# Side-chain replacements at a nanobody–cupin interface

The target was a cupin from Gammaproteobacteria, a member of a superfamily known for its β-barrel fold.

Target sequence: MAKPKNRADLPEGFTYRGTLPTDPNGVELMLEGWDAGTSEPPHCHPGDDMTVMSQGEMHVQFYVVENNKLVKDGPVEIYKQGETAYIRKGQIHSVNYVNTCKLVYVHNGAFDFIESELPMADDA

Starting nanobody sequence: EVQLVESGGGVVQPGGSLRLSCAASGFTVGFSAMYWYRQAAGIERELIAYINARGYTDYVDSVKGRFTISRDNSENTMYLQMNSLRAEDTGLYYCARSKIDFYRGIPRESDVDHWGQGTLVTVSS

Modelled complex:
Amino acid sequence: MAKPKNRADLPEGFTYRGTLPTDPNGVELMLEGWDAGTSEPPHCHPGDDMTVMSQGEMHVQFYVVENNKLVKDGPVEIYKQGETAYIRKGQIHSVNYVNTCKLVYVHNGAFDFIESELPMADDA
Amino acid sequence: EVQLVESGGGVVQPGGSLRLSCAASGFTVGFSAMYWYRQAAGIERELIAYINARGYTDYVDSVKGRFTISRDNSENTMYLQMNSLRAEDTGLYYCARSKIDFYRGIPRESDVDHWGQGTLVTVSS
């Protein structure tokens, strides 16, 4: 009958919520594994999320929409073991898992994967 | 190196059941998007079921409710449980791995980077 305890030693601003019972405004966690060389196409999510890398190297490319095309928004961001990626609601991104990755995916609200169907801008 | 080896095919009467296995090496089955395809004589190979890295599954309409895809990471094996088999289920069954994970998108054969050799299922009275 023990309840989960808050971690007083967490960094300032870090929010932890237990899954039992879950506050409807709380967060959910997914434990994920990804094979080396796997990718996800450009997509976004209906809520904010963060990804904590427990193993491997994850590359994230962000995009914006210009003239009904996807345009890369900055350089590829690289996340290694112990690092955290933050992605805001609606932020379009693609992912490449360079090697075998394990991670904790933390999101608010229901999970969804909203694939972008727009073509990439013609720049080579 | 990645290898996929199907087994469990055979001859069965209509209404019968078979369980196919796809033993994998060189990667972790539960960390990849994995597919079952089948090919009947004289037609193109068709996707019938898949399971993605996050565990989402889906099926073509003709097998929904009869076939169940699953996996066991401790044995590094994907399965296809086929129940209520019909003559039209006869064909060569392939497992496959994808290089890209759409979550709910319908995978294309061009997304497959590795194929098994296939296992034959024959449904005949």

The site on the target comprised the strands and loops from M30 to P41, the neighbouring T100 to K102, and a loop from F111 to E115. It mixed aromatic rings with acidic side chains and met all three of the binder's complementarity-determining regions (CDRs). Numbering is sequential along each chain and follows no antibody scheme.

All complexes were modelled, and every binding outcome is a prediction rather than a measurement. Each step altered the running best and was compared with it.

## Aromatic contacts and the CDR2 arginine

Step 1 combined F31->I and R54->L in the binder. With both present, its hold on the target was predicted to loosen greatly. F31 in CDR1 had lain against target G33, W34, D35, T100 and K102, while R54 in CDR2 had formed salt bridges with target E32 and E40. The variant could not be placed reliably. Losing either the ring or the charge might have been responsible.

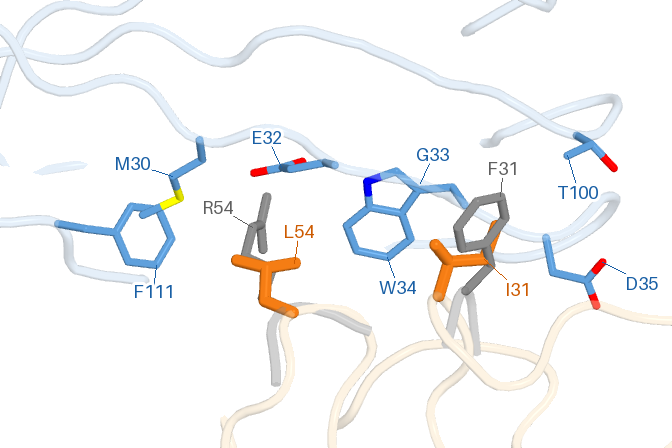
R54->L and F31->I, overlaid on the earlier pose near target E32, W34 and D35, with old side chains in gray, new ones in orange and target residues in blue. Dashes in these pictures mark polar contacts in a single prediction; the text goes by what most predictions agree on, which may be fewer bonds.

Step 2 paired T28->H in CDR1 with Y103->H in CDR3, after which predicted affinity was much reduced. T28 had only grazed target D35, whereas Y103 had rested on target F111 and F113. A smaller, more polar ring may have suited those phenylalanines poorly, but no dependable complex emerged and neither replacement was tested alone.

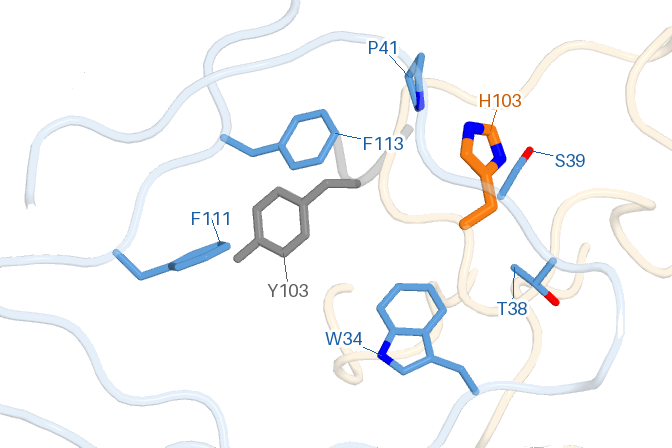
Y103->H, overlaid on the earlier pose beside target F111 and F113.

For F27->V, R54->S and I100->L in step 3, the model expected binding to fall steeply. These altered a slight CDR1 contact with target D35, the CDR2 salt bridges and CDR3 packing against target P41, respectively. The binder's position became uncertain, and the lost charge was only one possible cause.

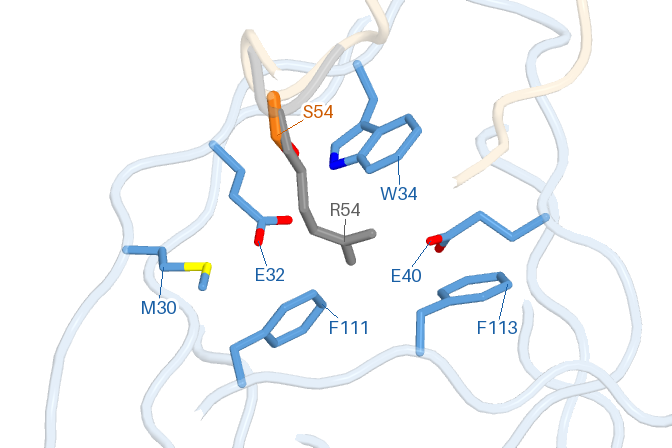
R54->S, overlaid on the earlier pose near target E32, W34 and E40.

## Around the target's acidic residues

Step 4 introduced F102->R in CDR3, and the binder's hold was predicted to tighten markedly. Arginine kept the phenylalanine's contact with target P41 and added a salt bridge to target E115. Its long chain apparently supplied packing while carrying a positive charge to the acidic loop. Elsewhere, binder T28 gained a backbone hydrogen bond to target D35, and binder R97 lost its salt bridge to that residue. This variant became the running best.

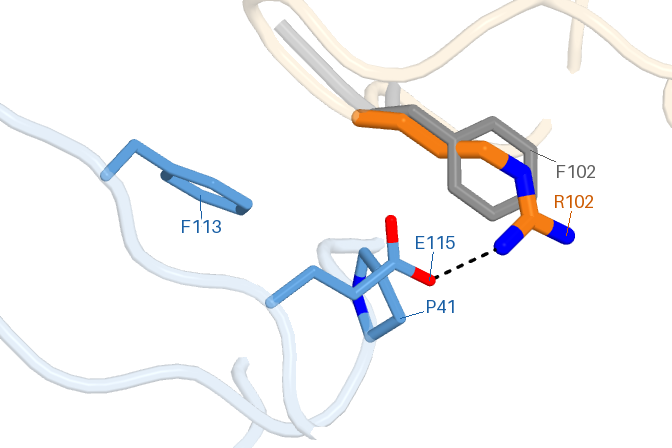
F102->R with target P41, F113 and E115.

After F27->V, K99->E and R104->N in step 5, computed affinity was sharply reduced. F27 had packed against target D35, K99 had paired backbone to backbone with target S39, and R104 had formed a salt bridge with target D112. Making CDR3 more negative plausibly disfavoured this acidic surface, although there was no trustworthy complex in which to check this.

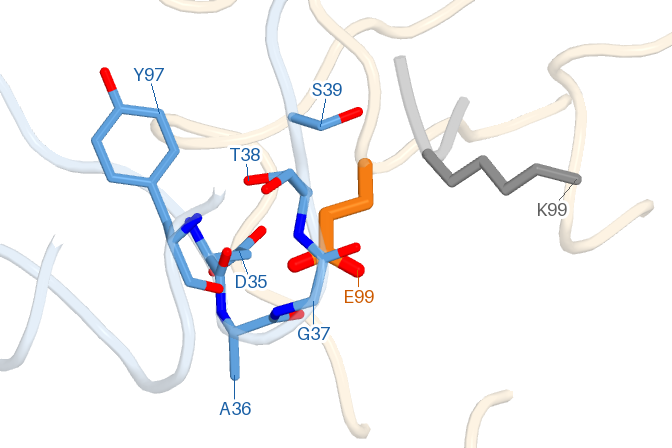
K99->E, overlaid on the earlier pose along target D35 to S39.

For R54->H alone, in step 6, the model expected a large fall in binding. Histidine still touched target E32 and W34 and hydrogen-bonded to E32, but the salt bridges to target E32 and E40 and the contact with target F111 disappeared. Being shorter and mostly neutral, it probably could not match the reach and charge of arginine.

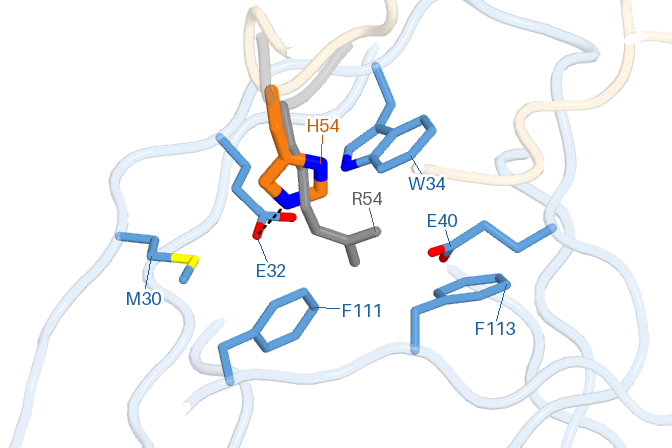
R54->H among target E32, W34, E40 and F111.

## Backbone contacts with target D35 and S39

With T28->N in place in step 7, the binder's hold was predicted to stay about the same. Both residues made a backbone hydrogen bond to target D35, which presumably depended little on the side chain. The running best kept T28.

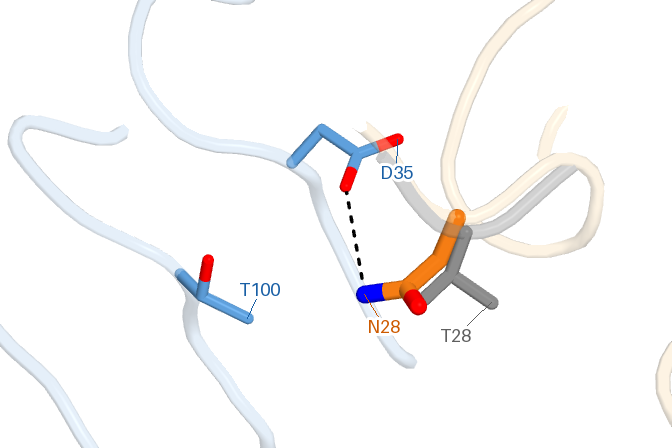
T28->N near target D35 and T100.

Step 8 made D101->A and Y103->S in CDR3, and modelled affinity was greatly reduced. A101 retained the packing against target W34 and the backbone bond to target S39, and S103 still met target F111 and F113. Binder R54 stopped packing against target E32, while binder R104 and R108 gained contacts with target F113 and E117, respectively. These shifts did not explain so large a loss, though the smaller side chains may have filled the interface less well.

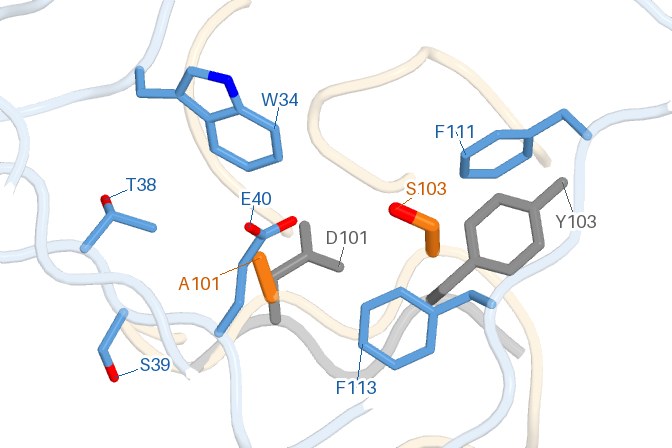
D101->A and Y103->S with target W34, S39, F111 and F113.

For D101->G in step 9, binding was expected to fall heavily. Aspartate had sat against target W34 with its backbone bonded to target S39, whereas the glycine variant had no well-defined placement. Removing the side chain may have both cost packing and made the loop too flexible.

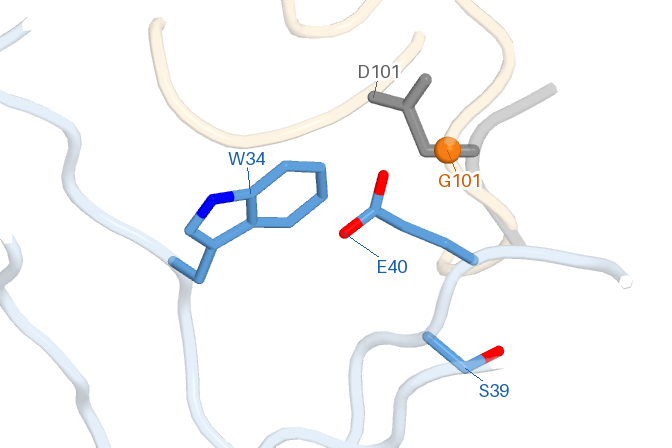
D101->G beside target W34, S39 and E40.

Step 10 combined I100->Y with R102->F, and the predicted hold loosened considerably. Both outgoing residues had touched target P41, and no reliable arrangement was found for their successors. Restoring phenylalanine removed the charge that had paired with target E115, which probably contributed, given step 4. The effect of the bulkier tyrosine remained unknown.

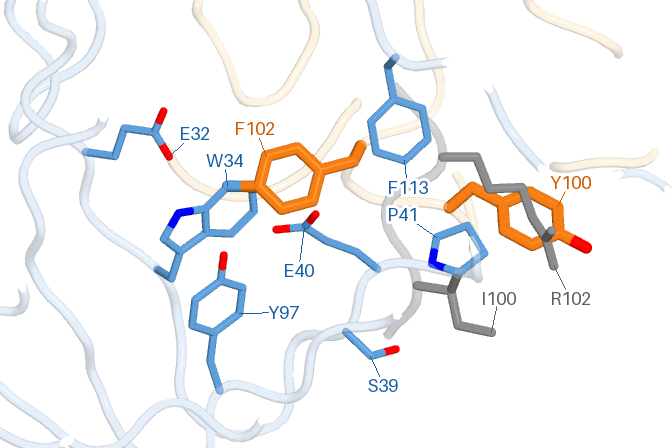
R102->F and I100->Y near target S39, P41 and F113.

## The surface around target W34 and F111

After A53->V and T57->I in CDR2, in step 11, predicted affinity improved. V53 offered a larger nonpolar group to target W34, which alanine had also touched, while neither residue at binder position 57 contacted the target consistently. Binder K99 gained a further backbone hydrogen bond to target S39, and binder R54 ceased to pack against W34. A snugger fit against the tryptophan was plausible, but neither replacement could be credited separately. Both entered the running best.

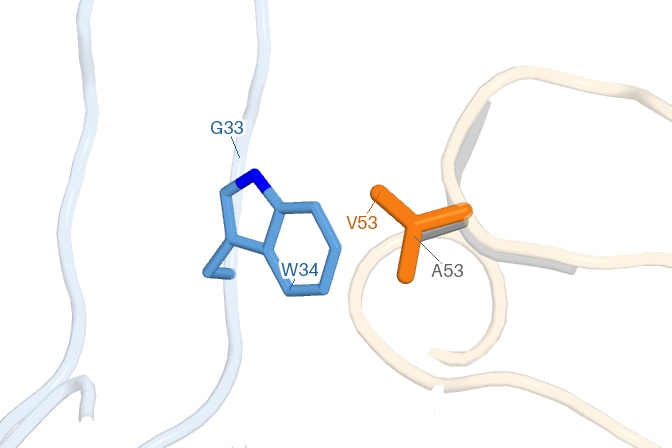
A53->V beside target G33 and W34.

For R54->S in step 12, the model expected binding to fall. Serine merely brushed target F14, giving up the salt bridges to target E32 and E40 and the packing against target F111. As with histidine, this suggested that the position called for a long, positive side chain.

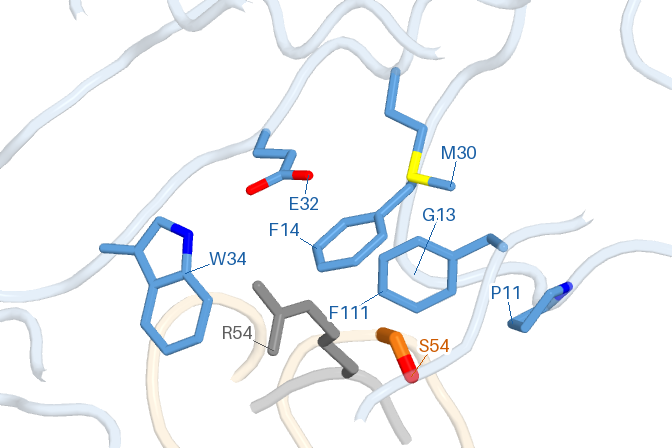
R54->S with target F14, E32, W34 and F111.

With Y103->V present in step 13, the binder's hold was predicted to loosen. Valine kept contact with target F113 but no longer reached target F111. A broad aromatic ring seemed better able to span both phenylalanines.

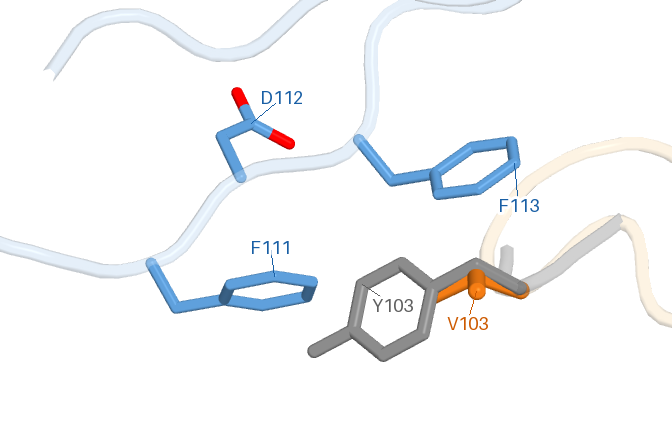
Y103->V facing target F111, D112 and F113.

## Along the target segment from D35 to P41

Step 14 brought D101->S, R102->I and G105->N into CDR3, and computed affinity was much lower. D101 had engaged target W34 and S39, R102 had engaged target P41 and E115, and G105 had just skimmed E115. The new contacts could not be modelled with confidence. Isoleucine's lack of charge was one possible explanation among several.

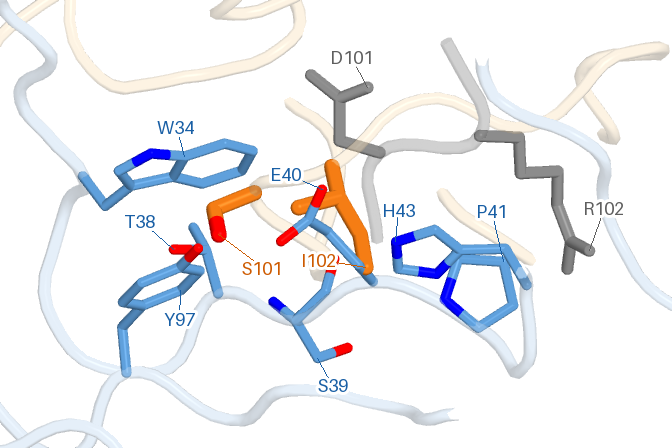
D101->S and R102->I, overlaid on the earlier pose near target W34, S39 and P41.

For R54->M, D101->Y and R102->K in step 15, binding was expected to drop sharply. Methionine could not replace the salt bridges to target E32 and E40, tyrosine may have crowded target W34, and lysine offered target E115 the same charge with less reach. With the binder's orientation uncertain, these possibilities could not be separated.

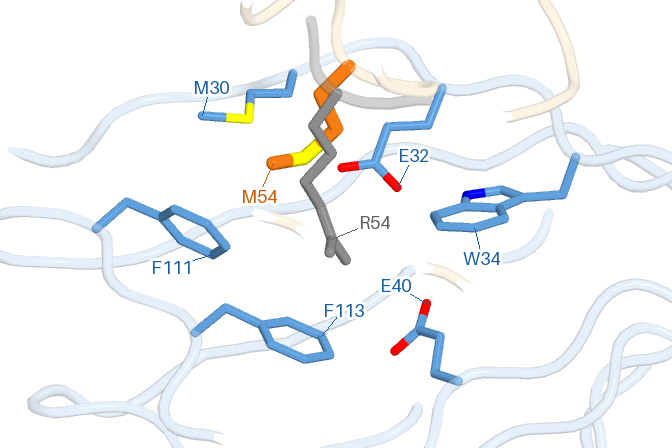
R54->M near target E32, W34, E40 and F111.

Step 16 introduced S32->R in CDR1 with I100->V and V112->Y in CDR3, and the hold was predicted to tighten. Where serine had by then only grazed target D35 and T38, arginine packed against both, formed a salt bridge with D35 and hydrogen-bonded to the backbone of target A36. V100 touched target P41 more lightly than isoleucine had, and binder position 112 made no lasting contact before or after.

Binder R104 also gained a hydrogen bond to the backbone of target F113. Binder F27 and R102 lost their packing against target D35 and E115, respectively, and K99 lost the extra bond from step 11. The new arginine offered the most visible explanation for the gain, but it was never tested alone. All three replacements were kept.

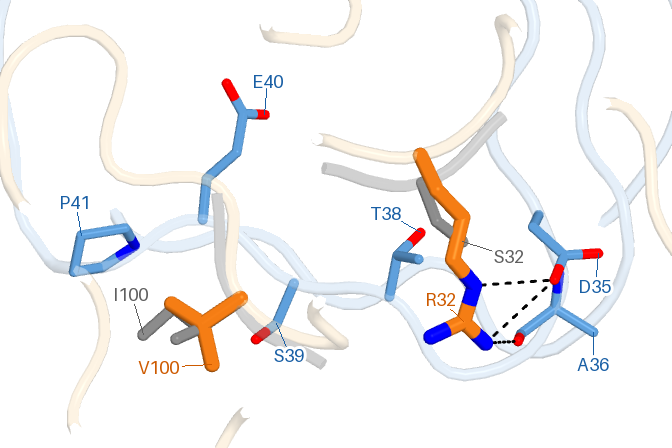
S32->R and I100->V with target D35, A36, T38 and P41.

## The interface as a whole

The best design overall came from step 16 and carried S32->R, A53->V, T57->I, I100->V, F102->R and V112->Y. Its interface was modelled with confidence, and its predicted binding was far better than that of the start.

Final nanobody sequence: EVQLVESGGGVVQPGGSLRLSCAASGFTVGFRAMYWYRQAAGIERELIAYINVRGYIDYVDSVKGRFTISRDNSENTMYLQMNSLRAEDTGLYYCARSKVDRYRGIPRESDYDHWGQGTLVTVSS

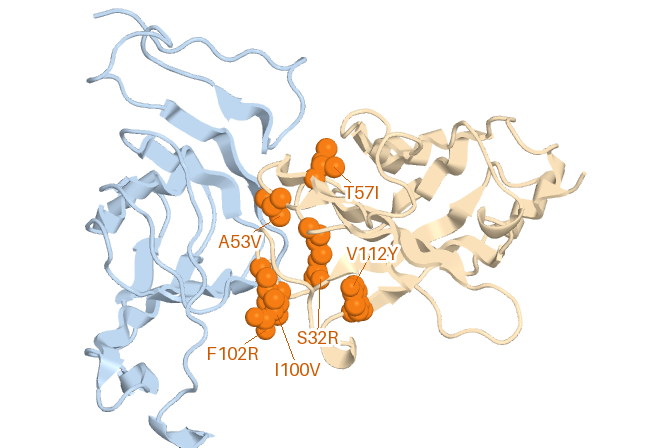
The final complex, with the target in pale blue, the binder in pale orange and side chains that differ from the start as orange spheres.

The predictions favoured a binder that met this target's acidic residues with long, positive side chains. The clearest cases were R54, facing target E32 and E40, and R102, facing target E115. Binder R32 and R97 at target D35, and R104 at target D112, fitted the pattern without being tested singly. The predictions also favoured aromatic Y103 across target F111 and F113 and, less certainly, nonpolar F31 and V53 around target W34.

Binder K99 and D101 paired with the backbone of target S39, and every variant that replaced D101 fared much worse, so this aspartate appeared worth keeping despite the acidic site. The changes to avoid, according to the predictions, were shortening or neutralising the arginines at binder positions 54 and 102, shrinking the tyrosine at 103, and placing glycine at 101.